Antibody edits at the surface of an acylphosphatase

The target was an acylphosphatase, a small enzyme that hydrolyses acyl phosphates. Its sequence: MKRVRVKIFGRVQGVFFRYNTRKIAERLGVKGWIRNCEDGSVEAVFEGEDKAVDKIIKWCHKGPSLAKVEKVDVEEEIYRGEFKDFRIVY

The site took in the strand and loop from Phe9 to Phe16, a helix bearing Arg18, Tyr19 and Arg22, the turn around Glu38 and Asp39, nearby Glu70, and the C-terminal Ile88, Val89 and Tyr90.

The binder was an antibody Fv, which began as: VH: EVQLVESGGGLVQPGGSLRLSCAASGFTISKYMIHWVRQAPGKGLEWVASISLKNGYTYYADSVKGRFTISADTSKNTAYLQMNSLRAEDTAVYYCARFITTPTTDEPRSYWGQGTLVTVSS VL: DIQMTQSPSSLSASVGDRVTITCRASQSDIDDLAWYQQKPGKAPKLLIYSYSNLASGVPSRFSGSRSGTDFTLTISSLQPEDFATYYCQQKEFYPYTFGEGTKVEIK

Co-folded model of the target and the binder:
């Protein structure tokens, strides 16, 4: 089990990034949240099994077909088990 | 106090050019997306362009792509809309805006300038 | 592109009336939906964000809701200052798009 915070830079808002990340998180059993930031980046927190979290981080480097991901900053955090699902937040 | 002030509107002939300015105060323009929205007389709102300085990306409506360029000058804390090859249908009040500023610290609101009128006619 | 079909285009109402305005999105999975109020000669003012959240300083008589692809702005008891044009806007996918507007007039 691990928890990570990611910040995703590029052409990443307005391209279904948050929607597709939620679909993948649900499929992998990853919990947490994702949001659009005011600076045009996307931020997420992922909690789950180590392999599942690694897979969704790998997805974030590519994103959906309309996205252009320039950079993904990943920060490990202490696992808390605090999420029941994966949600888009505002 | 956050403010956005547009300037540079006026009367221009079809095929002409005009540069709009959006002077920002009370915040640092490089930390926020800036949007241009226009409203033709008696009509609704139409999104025109957006810029993210942090991510280095610009976005355009199809109706203006290739003719308009959004940019910013961080030293002047000002965004710009360069409008080329102007057409009658570009006649509108042009607003610059920050869409909603939430939830990390503050009261959820958007910020809009007063608008600047562009009239394209022969 | 996502079309936002707003209805009605205009309505007449009296002070104290309950007013309902609807926007329908041309596709599902739109959560980032805002409602704006605009008075003549003024910039739009944000009322609702994320389809149901009240913006800062907006009176509680304004509320928003969603059912599927239908988004509703409700004014529970219309006040004299509420006579204006109202717009929805989706910010989920570029191009960001507005509804055509609803003009609320005094009956």
């Amino acid at each position: 089990m691990k928890r990570v915070r990611v910040k995703i830079f590029g052409r990443v808002q307005g391209v279904f990034f948050r929607y597709n990340t939620r679909k993948i998180a649900e499929r992998l059993g990853v919990k947490g949240w994702i949001r659009n930031c005011e600076d045009g980046s996307v931020e997420a927190v992922f909690e789950g099994e180590d392999k599942a979290v690694d897979k969704i981080i790998k997805w974030c480097h590519k994103g959906p077909s309309l996205a252009k991901v320039e950079k993904v900053d990943v920060e490990e955090e202490i696992y808390r088990g605090e999420f029941k699902d994966f949600r888009i937040v505002y | 106090e956050v403010q956005l002030v547009e300037s540079g509107g006026g009367l221009v002939q079809p095929g002409g050019s005009l540069r709009l300015s959006c002077a920002a105060s009370g915040f640092t323009i490089s930390k926020y997306m800036i949007h241009w929205v226009r409203q033709a007389p008696g009509k609704g709102l139409e999104w025109v362009a957006s810029i993210s300085l942090k991510n280095g990306y610009t976005y355009y409506a199809d109706s203006v792509k290739g003719r308009f360029t959004i940019s910013a000058d961080t030293s002047k804390n000002t965004a710009y809309l360069q409008m080329n090859s102007l057409r009658a249908e570009d006649t509108a009040v042009y607003y610059c805006a920050r869409f909603i500023t939430t939830p990390t610290t503050d009261e959820p609101r958007s910020y809009w300038g007063q608008g600047t009128l562009v009239t394209v006619s022969s | 592109d996502i079309q936002m079909t707003q209805s009605p285009s205009s309505l007449s109402a009296s002070v104290g009336d309950r007013v309902t305005i609807t926007c329908r999105a041309s596709q599902s999975d739109i959560d980032d939906l805002a409602w704006y109020q605009q008075k003549p000669g003024k910039a739009p003012k944000l009322l609702i964000y994320s389809y149901s959240n009240l913006a800062s300083g907006v009176p509680s008589r304004f509320s928003g809701s969603r059912s599927g692809t239908d988004f509703t702005l409700t004014i529970s008891s219309l006040q004299p200052e509420d006579f204006a044009t109202y717009y929805c806007q989706q910010k989920e996918f570029y191009p960001y798009t507005f509804g055509e507007g609803t003009k609320v007039e005094i009956k």

Binder residues carry H: for the heavy chain or L: for the light, and target residues have no prefix. Numbering runs sequentially along each chain and follows no antibody scheme. All structures and effects on binding described here came from computation, not experiment. Each variant was made from, and compared with, the baseline, meaning the best design up to that point.

L:p.Asp29Asn, in CDR-L1, gave a better predicted binder and became the baseline. The aspartate had packed against Tyr19 and hydrogen-bonded to it, whereas the asparagine in this model kept only the packing. The contacts therefore did not explain the gain, though a neutral amide may cost less than a carboxylate to shield from water.

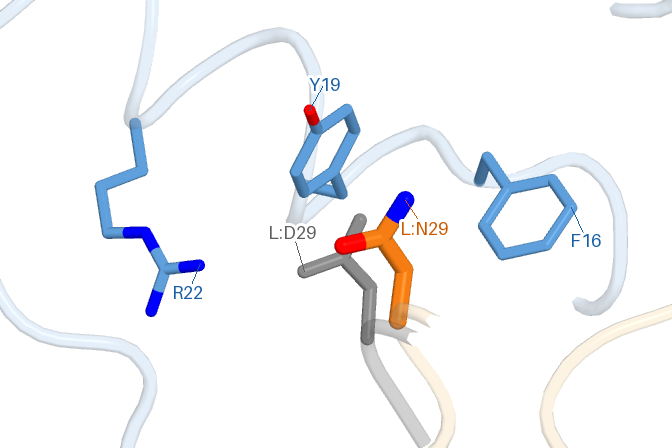
L:p.Asp29Asn near target Phe16, Tyr19 and Arg22, with the old side chain in gray, the new in orange and target residues in blue. Throughout, dashed lines are the polar contacts of just the one model drawn; only those that persist from model to model count as bonds in the text.

With L:p.Phe93Val, in CDR-L3, the design was again a better predicted binder, and the edit was kept. The phenylalanine had reached Val15, Phe16 and Leu66, while the valine sat against Gly14 and Phe16. Elsewhere, H:Thr102 lost a hydrogen bond to the Asn36 backbone. A compact hydrophobic side chain perhaps fitted this loop more comfortably than a ring.

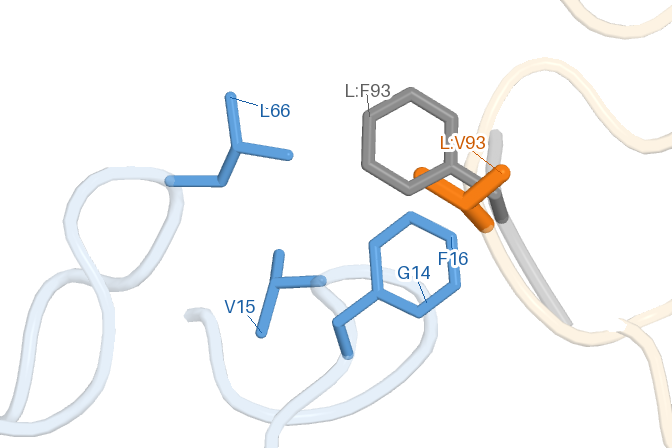
L:p.Phe93Val with target Gly14, Val15, Phe16 and Leu66.

L:p.Asp32Ser, in CDR-L1, made a poorer predicted binder and was dropped. The aspartate had lain against Arg18 and Tyr90, forming a salt bridge with the arginine. Serine offered only a hydrogen bond to Arg18, probably a weak substitute for the charge pair. H:Thr102 regained its bond to Asn36, but H:Thr101 came away from Glu38.

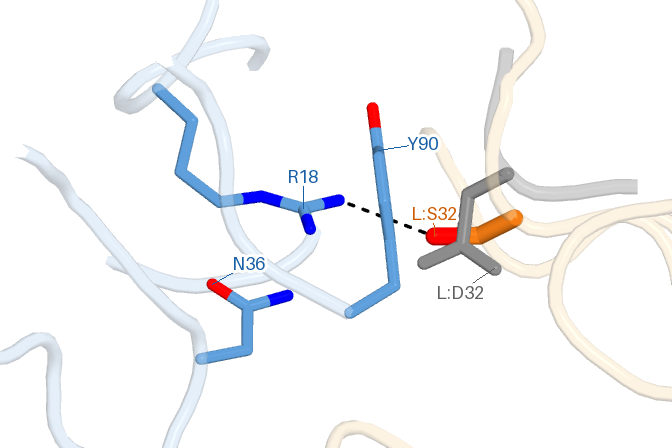
L:p.Asp32Ser with target Arg18, Asn36 and Tyr90.

L:p.Ser50Leu, in CDR-L2, produced a better predicted binder and joined the baseline. Serine had touched only Tyr90, but leucine spread across Ile88, Val89 and Tyr90, a hydrophobic stretch well suited to it. Around it, L:Asp31 gained packing on Ile88, L:Asp32 a hydrogen bond to Tyr90, and L:Lys91 a backbone hydrogen bond to Arg18. The heavy chain gave up contacts with Cys37, Ser41 and Lys68, apparently a price worth paying for covering the C-terminal patch.

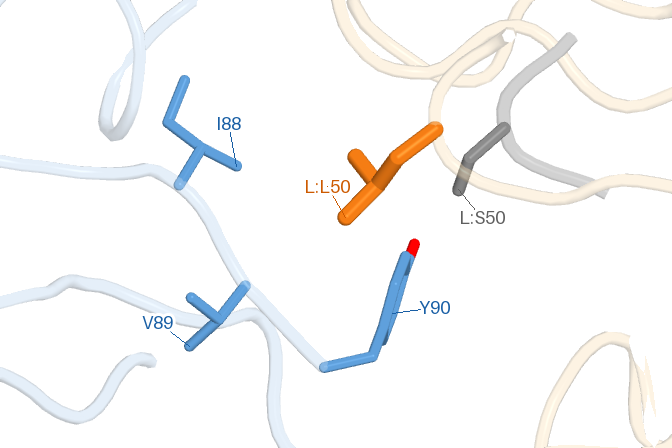
L:p.Ser50Leu with target Ile88, Val89 and Tyr90.

L:p.Asp31Gly, in CDR-L1, left predicted binding about the same, so the baseline stood. The aspartate's salt bridge to Arg22 and its packing on Ile88 both disappeared, as did the salt bridge from L:Glu92 to Arg18. These pairings may have added little, as is common when water competes for the charges.

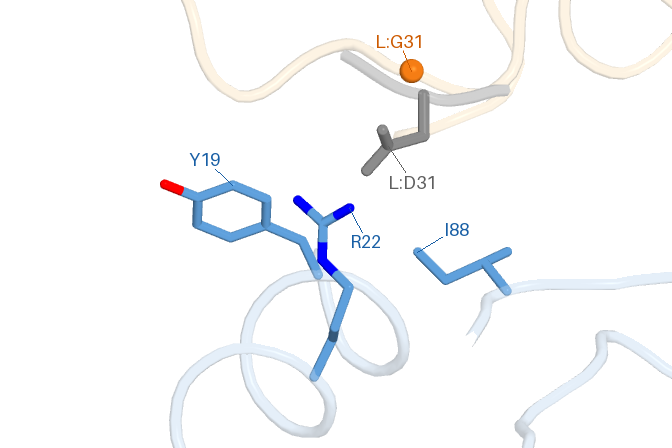
L:p.Asp31Gly with target Tyr19, Arg22 and Ile88.

The CDR-L3 variant L:p.Tyr96Asn was a poorer predicted binder and was set aside. Tyrosine had packed on Gly14 and hydrogen-bonded to its backbone. The shorter asparagine made no lasting contact, and L:Glu92 also lost its backbone hydrogen bond with Phe16. Glycine leaves the main chain accessible, and the tyrosine seemed to have the reach to exploit that.

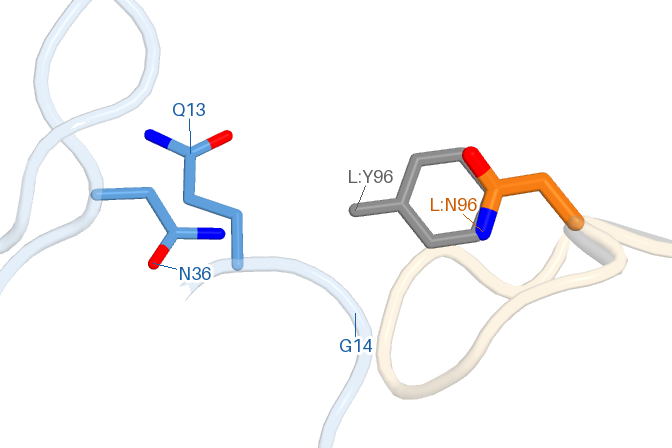
L:p.Tyr96Asn with target Gln13, Gly14 and Asn36.

L:p.Tyr94Pro, in the same loop, yielded a far poorer predicted binder and was rejected. The tyrosine had rested on Gln13 and Gly14, with a main-chain hydrogen bond to Gly14, and proline kept only the Gly14 packing. L:Glu92 lost its backbone bond with Phe16, and L:Tyr96 lost its hold on Gly14. Proline has no amide hydrogen and restricts the backbone, so it probably upset the way the whole loop met the target.

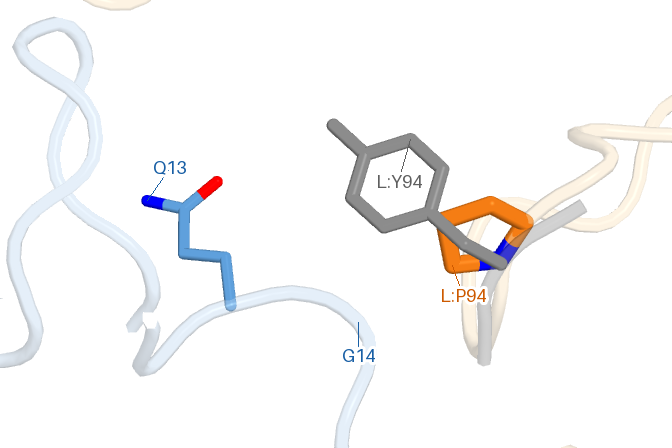
L:p.Tyr94Pro with target Gln13 and Gly14.

After L:p.Asp32Asn the design was a much poorer predicted binder, and the aspartate stayed. Asparagine preserved the hydrogen bond to Tyr90 but lost the salt bridge and the packing on Arg18 and Tyr90. Neighbouring contacts also went, from L:Asp31 to Ile88, L:Leu50 to Val89 and L:Lys91 to Arg18. Since the two side chains are nearly the same shape, the missing charge was the likely cause.

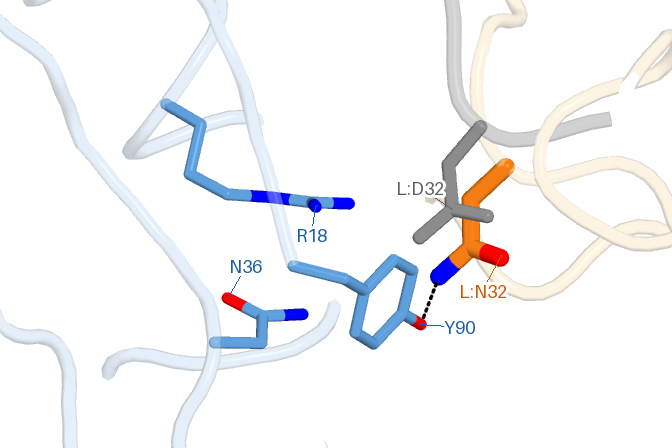
L:p.Asp32Asn with target Arg18, Asn36 and Tyr90.

H:p.Thr58Tyr, in CDR-H2, was neither a better nor a poorer predicted binder and was not retained. Threonine had only grazed Arg11, and tyrosine found no consistent partner, while H:Asn55 slipped off Phe9. The position appeared too peripheral for a larger ring to help.

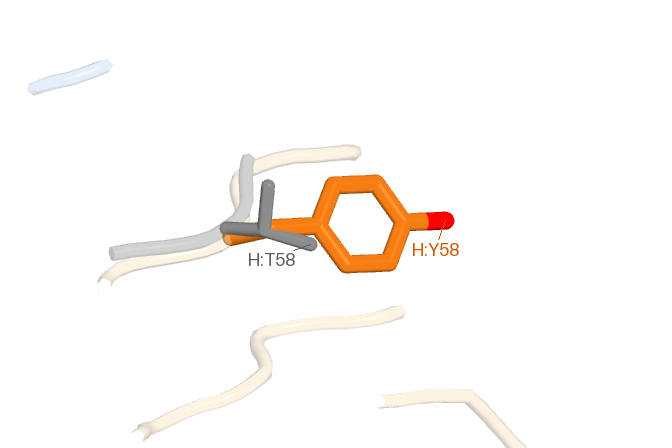
H:p.Thr58Tyr, with no target residue near enough to be drawn.

L:p.Tyr96Arg gave a poorer predicted binder and was discarded. Arginine hydrogen-bonded to Gln13 but reproduced neither the packing on Gly14 nor the bond to its backbone. As with asparagine, losing the Gly14 contacts was the plausible cost, and length alone did not restore them.

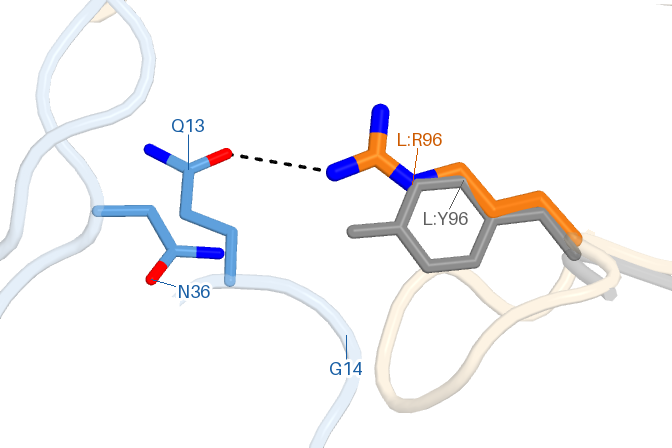
L:p.Tyr96Arg with target Gln13, Gly14 and Asn36.

For H:p.Lys31Asn, in CDR-H1, predicted binding was essentially unchanged, as was the baseline. Both residues merely brushed Glu38 and Asp39. Despite those acidic neighbours, the lysine had formed no salt bridge, so there was presumably little to lose.

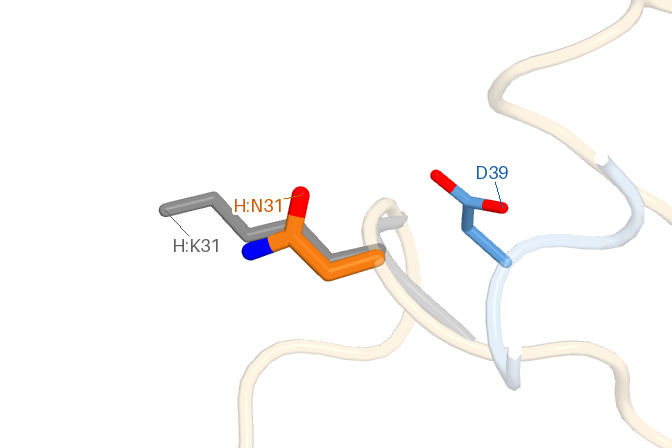
H:p.Lys31Asn with target Asp39.

H:p.Thr102Gly, in CDR-H3, made a comparable predicted binder and was not carried forward. Packing on Tyr90 went with the side chain, but the hydrogen bond from the binder's backbone to Glu38 survived. The threonine side chain thus seemed dispensable.

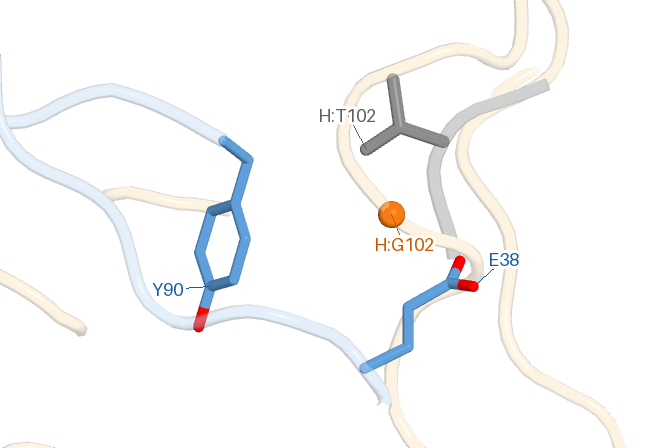
H:p.Thr102Gly with target Glu38 and Tyr90.

L:p.Asp31Ser made no real difference to predicted binding and was not adopted. Serine lost the Arg22 salt bridge and only skimmed Ile88. Together with the glycine variant, this suggested that the charge here mattered much less than the one next door at L:Asp32.

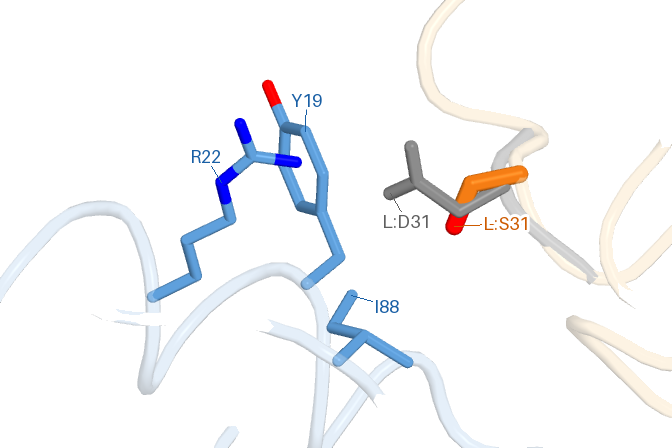
L:p.Asp31Ser with target Tyr19, Arg22 and Ile88.

H:p.Tyr59Trp, in CDR-H2, was an equivalent predicted binder, and tyrosine was kept. Either ring packed on Arg11, as aromatic faces often do against arginine, and the larger indole found no further partner.

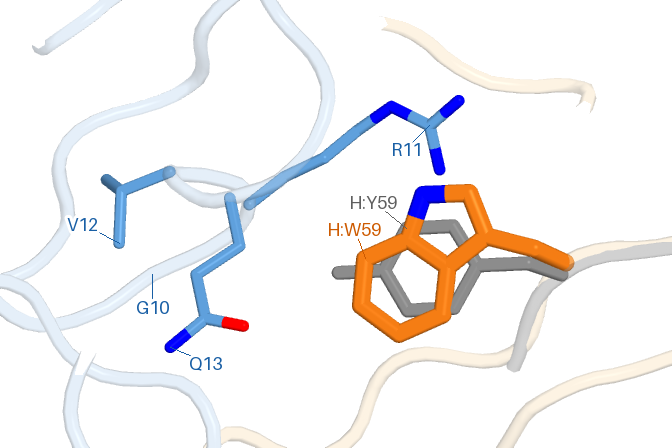
H:p.Tyr59Trp with target Gly10, Arg11, Val12 and Gln13.

L:p.Asp32Met resulted in a far poorer predicted binder and was not kept. Methionine still packed on Arg18 and Tyr90 but formed neither the salt bridge nor the hydrogen bond. H:Thr102 gained hydrogen bonds to Arg35 and the Asn36 backbone, while L:Asp31 left Ile88, L:Leu50 left Val89 and H:Asn55 left Phe9. Serine, asparagine and methionine all lacked the charge pair with Arg18, which was the simplest explanation for their shared decline.

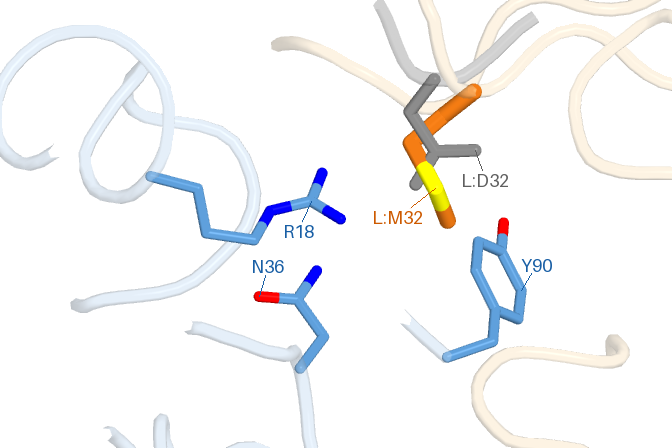
L:p.Asp32Met with target Arg18, Asn36 and Tyr90.

The best design overall carried L:p.Asp29Asn/p.Ser50Leu/p.Phe93Val and was a far better predicted binder than the starting Fv. Its interface was modelled with confidence, and there L:Asn29 did hydrogen-bond to Tyr19, besides packing on it and Phe16. Its sequence: VH: EVQLVESGGGLVQPGGSLRLSCAASGFTISKYMIHWVRQAPGKGLEWVASISLKNGYTYYADSVKGRFTISADTSKNTAYLQMNSLRAEDTAVYYCARFITTPTTDEPRSYWGQGTLVTVSS VL: DIQMTQSPSSLSASVGDRVTITCRASQSNIDDLAWYQQKPGKAPKLLIYLYSNLASGVPSRFSGSRSGTDFTLTISSLQPEDFATYYCQQKEVYPYTFGEGTKVEIK

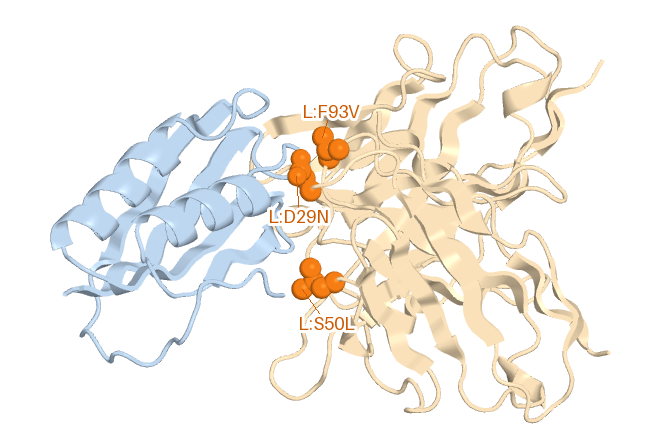
The final complex, with the target in pale blue, the binder in pale orange and side chains that differ from the start as orange spheres.

For this target, the predictions favored an aspartate at L:32 to pair with Arg18, and a hydrophobic leucine at L:50 to cover Ile88, Val89 and Tyr90. Along the Gln13 to Phe16 loop they favored a compact valine at L:93, a backbone free to hydrogen-bond at L:94, and a tyrosine at L:96 reaching Gly14. Beside Tyr19, neutral asparagine was preferred to aspartate at L:29. The heavy chain supplied hydrogen bonds to Gly10, Glu38, Asp39 and Glu70, although H:Met33, H:Ser52, H:Asn55 and H:Tyr57, which made them, were never varied. The edits tried at L:31, H:31, H:58, H:59 and H:102 mattered little. The predictions argued against removing the charge at L:32, placing proline at L:94, or trading the ring at L:96 for asparagine or arginine.